Scientist: What surface does this minibinder cover on its target, the polymerase beta nucleotidyltransferase domain-containing protein from Fusibacter?

Target sequence: MSKAIHLTQEEIVELKRMLSEHLEDEMVILFGSRINGKSHTHSDLDLAIKAADKLSWSKMSDLRETFEDASFPFRIDFLDYHRISTEFQMIIDKTGILFNYQI

Starting binder: MTLEEIMEEAKKILEENAGEGSFFFAKVRVTLQVAINAVDSAKAKGLEESEDGKAAVRFNRPVLKRNLDRLKEILQ

Colleague: Its second and third helices cover a hydrophobic patch around the target's W57, I84 and F88, bordered by the acidic D44, D46, E65 and D77. All structures and binding effects here are computed, so they are plausible estimates rather than measurements.

Scientist: With the starting design as the reference, what does A55N in the third helix do?

Colleague: The prediction is about level. Alanine rests against the target's W57 and S58. Asparagine keeps only W57, and the binder's D52 loses its hydrogen bonds to the target's S58, apparently at little net cost.

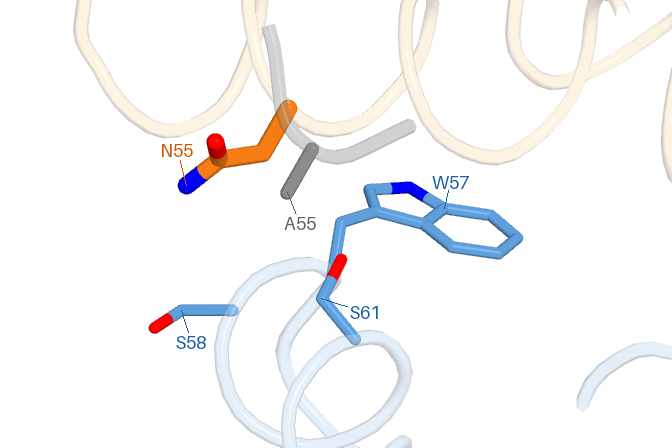
A55N beside the target's W57, S58 and S61, with the old side chain gray, the new one orange and target residues blue. These views use one predicted model apiece and draw its polar contacts as dashes; the text goes by what most predictions agree on, which may be fewer bonds.

Scientist: And A38V, in the second helix?

Colleague: That mutant comes out behind in the prediction. Both side chains touch the target's W57, but binder hydrogen bonds to the target's S58 and S61 disappear. Branched valine may be too bulky here, nudging the binder aside.

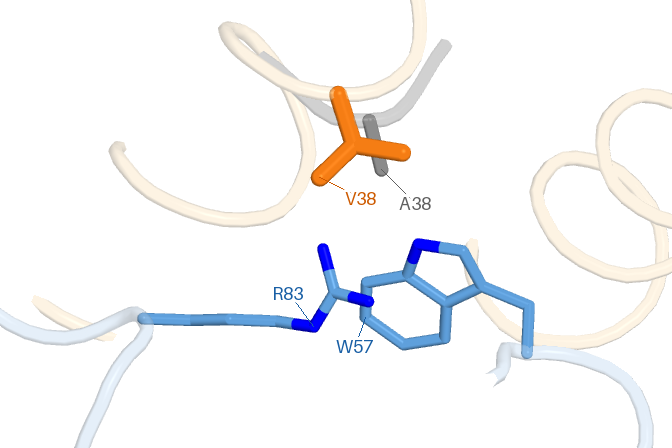
A38V with the target's W57 and R83.

Scientist: What about R58K, in the third helix?

Colleague: Predicted affinity hardly moves. Lysine keeps arginine's salt bridge to the target's E65 and drops the hydrogen bond to its S61, which therefore seems dispensable.

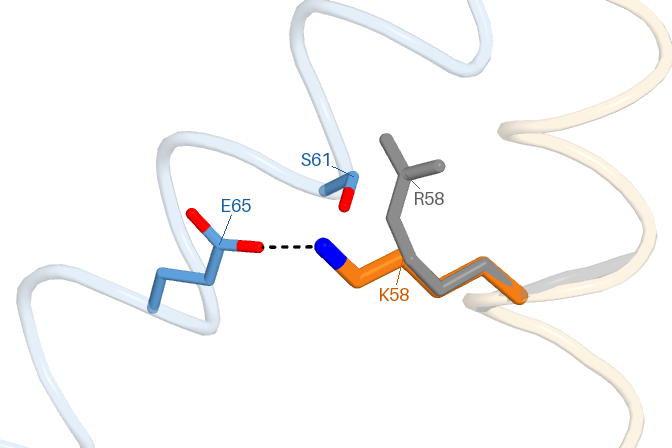
R58K with the target's S61 and E65.

Scientist: How does A26K fare, in the second helix?

Colleague: It is a predicted gain and becomes the reference. Like alanine, lysine lies against the target's F88. Its positive charge may suit the target's nearby E87, though no salt bridge forms there. The binder's R70 also reaches the target's D77, but it does so with A55N and A38V too, without a gain.

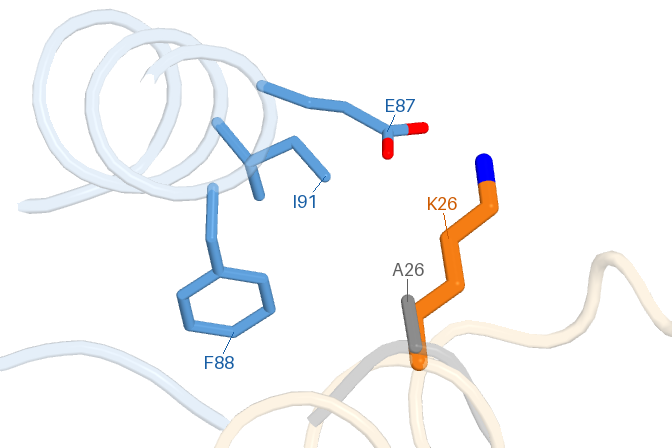
A26K with the target's E87, F88 and I91.

Scientist: With K26 in place, what does D52E do in the third helix?

Colleague: The prediction stays much the same. Glutamate still touches the target's S56 and W57 and hydrogen-bonds to the backbone of W57 and S58. Only the bond to that serine's side chain goes.

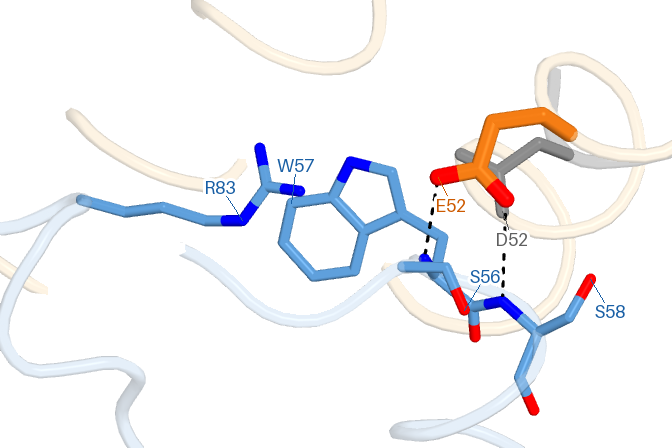
D52E with the target's S56, W57, S58 and R83.

Scientist: And S41E, in the second helix?

Colleague: There is no clear predicted change. Serine has no lasting contact, and glutamate only grazes the target's K54 and R83, probably too loosely for the opposite charges to matter.

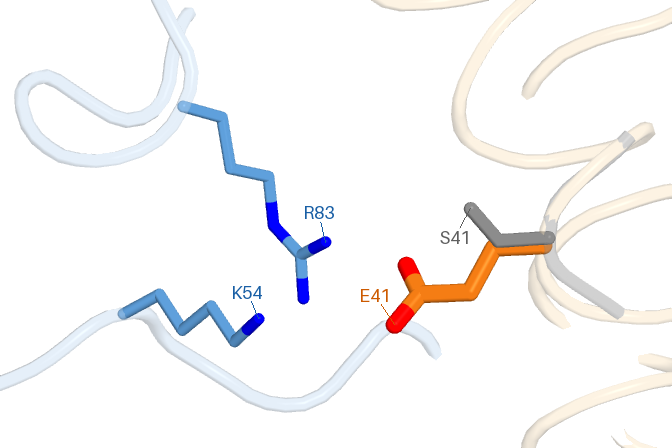
S41E with the target's K54 and R83.

Scientist: What happens with R70K, in the third helix?

Colleague: It ties with the reference in the prediction. Arginine pairs with the target's D44 and D77, whereas lysine holds just D44, further suggesting that the link to D77 adds little.

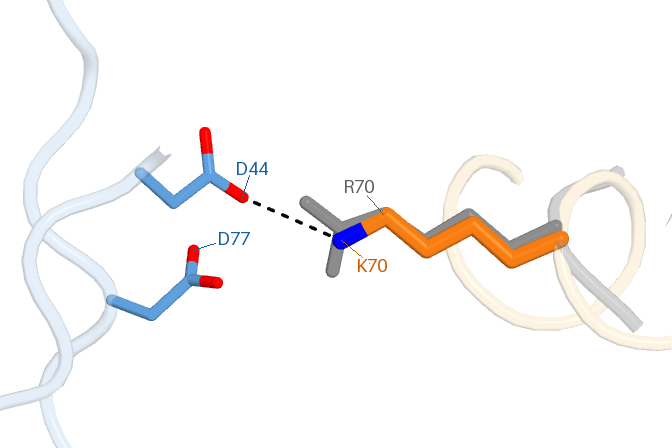
R70K with the target's D44 and D77.

Scientist: What about P62A, in the same helix?

Colleague: Predicted affinity is about unchanged. Either residue only brushes the target's R64. The binder's F59 picks up the target's F78 while the binder's V34 lets go of the target's W57, perhaps an even trade.

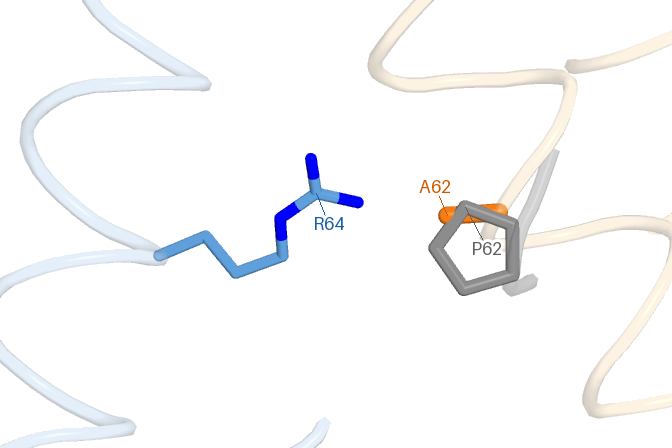
P62A with the target's R64.

Scientist: And E49G, in the loop between those helices?

Colleague: It makes no real difference to the prediction. Neither glutamate nor glycine stays in contact with the target, so the interface has little to lose.

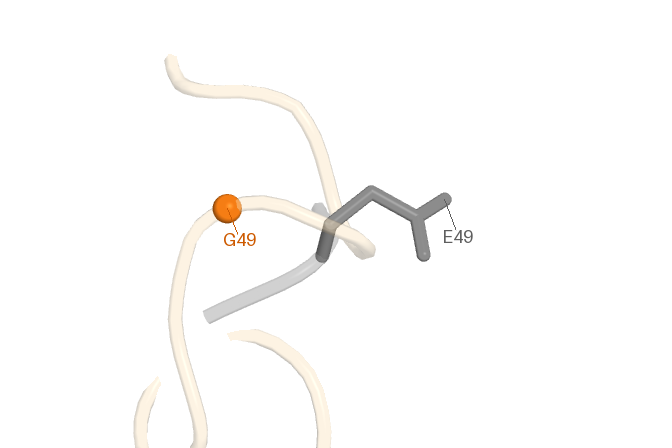
E49G, with no target residue close enough to be drawn.

Scientist: How does R70H compare?

Colleague: It comes out even in the prediction. The shorter, mostly uncharged histidine gives up the salt bridges to the target's D44 and D77 and makes no lasting contact. This position seems to contribute little in this reference.

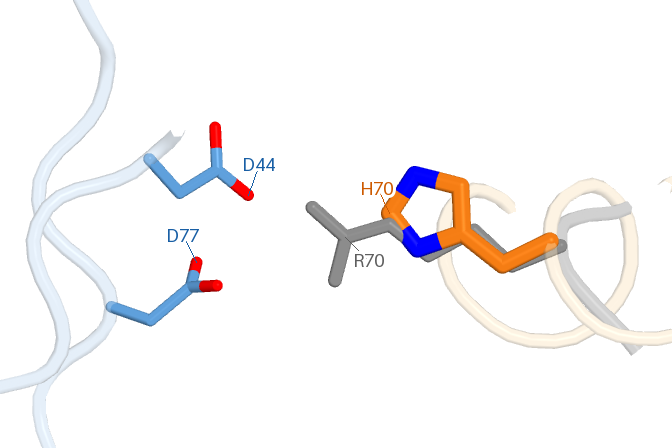
R70H with the target's D44 and D77.

Scientist: What does E51R do, in the third helix?

Colleague: Predicted affinity holds steady. Both residues merely skim the target's S58, so the reversed charge probably has no partner to act on.

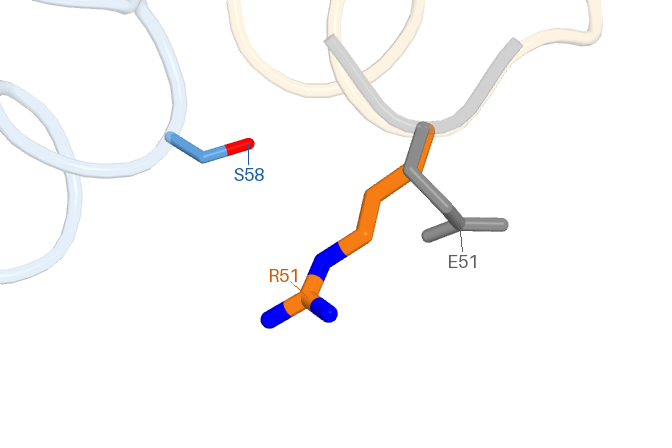
E51R with the target's S58.

Scientist: And R58M?

Colleague: It brings neither a predicted gain nor a loss. In this comparison arginine only grazes the target's S61, R64 and E65, and methionine only R64. Taken with R58K, that suggests neither arginine nor its charge is essential.

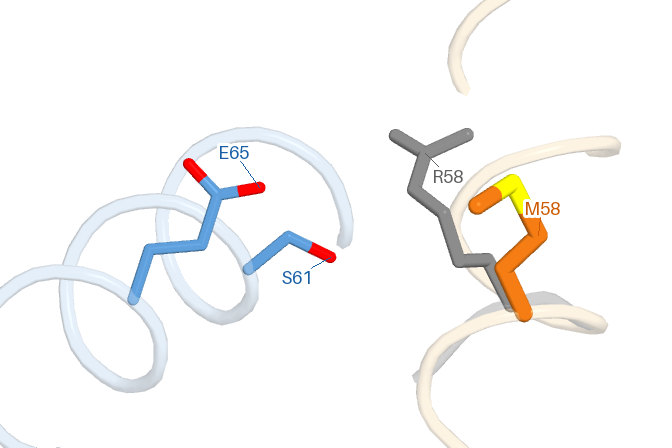
R58M with the target's S61 and E65.

Scientist: What about V34F, in the second helix?

Colleague: That is a large predicted loss. Valine nestles among the target's W57, R83 and I84. Phenylalanine keeps W57 and R83 but trades I84 for L79. The ring is probably too big for a space that valine already fills.

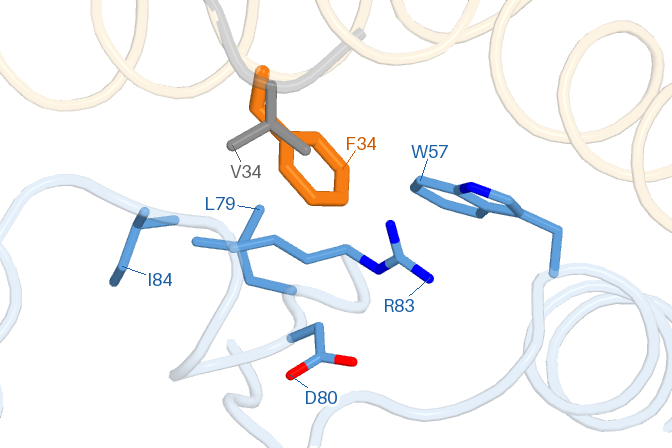
V34F with the target's W57, L79, D80, R83 and I84.

Scientist: How does K26E fare?

Colleague: Predicted affinity is lower. Glutamate still lies against the target's F88, but brings a negative charge close to its E87. Repulsion would fit the whole series, with lysine ahead of both alanine and glutamate.

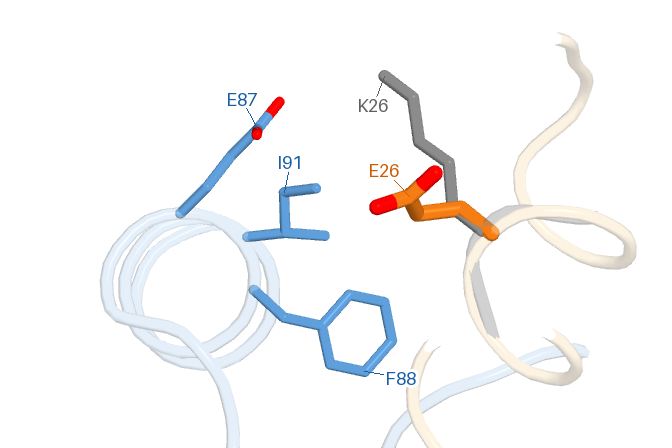
K26E with the target's E87, F88 and I91.

Scientist: And F23D, in the second helix?

Colleague: It comes out ahead in the prediction and becomes the reference, with K26 retained. Phenylalanine sits against the target's F31, G32, F88 and I91, while aspartate just brushes its N36. The binder's K27 leaves the target's F88 and gains a salt bridge to D44, and the binder's F59 reaches the target's F78. The binder also loses links from F59 to the target's R64 and from R70 to the target's D77. Removing the ring may let the helices settle better, though the contacts don't fully explain the gain.

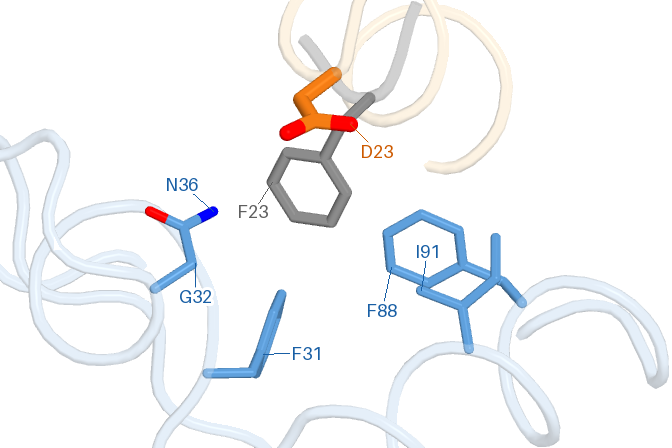
F23D with the target's F31, G32, N36, F88 and I91.

Scientist: What does P62A do on this reference?

Colleague: Here it is a predicted loss. Either residue still only brushes the target's R64, but the binder's K27, V34 and F59 lose the target's D44, W57 and F78, respectively. Since the same replacement is neutral with F23 present, proline may help hold this particular arrangement.

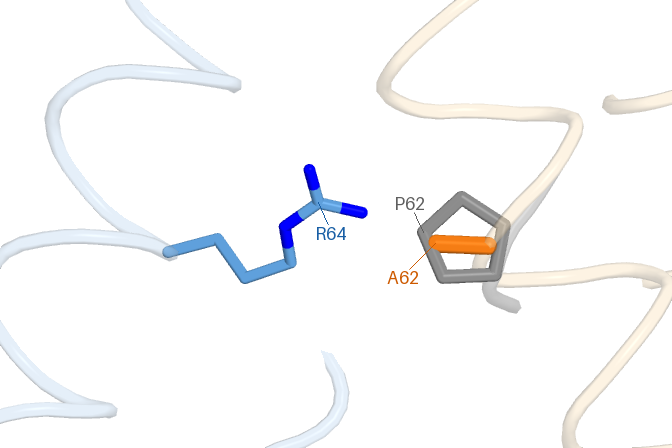
P62A with the target's R64, in the binder carrying D23.

Scientist: And N60H, in the third helix?

Colleague: That mutant falls far behind in the prediction. Histidine touches the target's W57 as asparagine does, but the binder's K27 and F59 again lose the target's D44 and F78. The larger ring may crowd the tryptophan, though the contacts alone don't account for so large a drop.

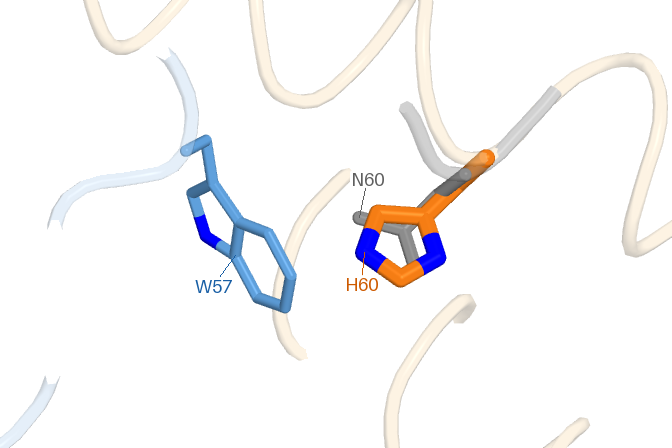
N60H with the target's W57.

Scientist: What about D52E on this reference?

Colleague: Predicted affinity is lower this time. Glutamate keeps aspartate's packing on the target's W57 and its hydrogen bonds to the backbone of W57 and S58, and adds contacts with S56 and the S58 side chain. Yet the binder's K27 and F59 lose the target's D44 and F78. The extra length, tolerated with F23 present, may disturb this arrangement.

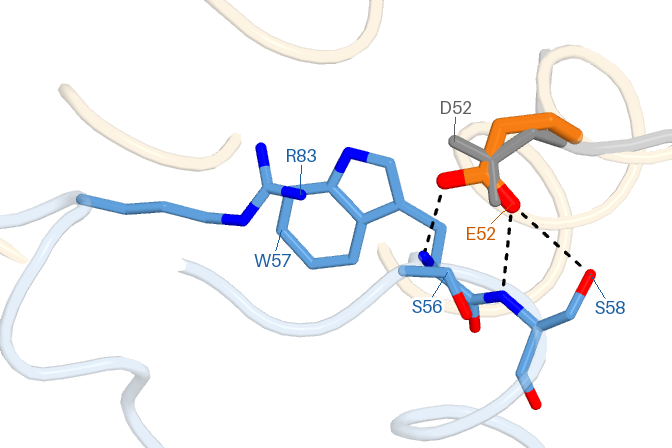
D52E with the target's S56, W57, S58 and R83, in the binder carrying D23.

Scientist: Which design is best overall?

Colleague: The one carrying A26K+F23D. It comes out ahead of the start in the prediction, and its interface is modelled with confidence.

Final binder: MTLEEIMEEAKKILEENAGEGSDFFKKVRVTLQVAINAVDSAKAKGLEESEDGKAAVRFNRPVLKRNLDRLKEILQ

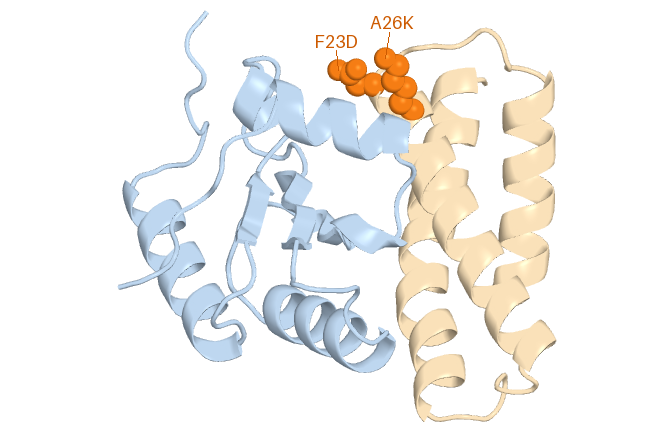
The whole final complex, with the target pale blue, the binder pale orange and side chains that differ from the start as orange spheres.

Scientist: So what does this target want from a binder?

Colleague: The predictions favor a close fit around the target's W57, supplied by the binder's V34, A38, A55, A56, F59 and N60, with V30 covering the target's I84 and F88. They favor a short aspartate at binder position 52 for the backbone of the target's W57 and S58, and proline at 62, at least alongside D23.

They also favor lysine at binder position 26, near the target's E87, and aspartate over phenylalanine at 23. The binder's K27 and R66 meet the target's acidic patch around D44, though neither is varied here. Binder positions 41, 49, 51, 58 and 70 tolerate the replacements tried while F23 is present.

The predictions argue against a negative charge at binder position 26 and extra bulk at 34, 38 or 60. They also warn against assuming that a replacement neutral in one reference stays neutral in another.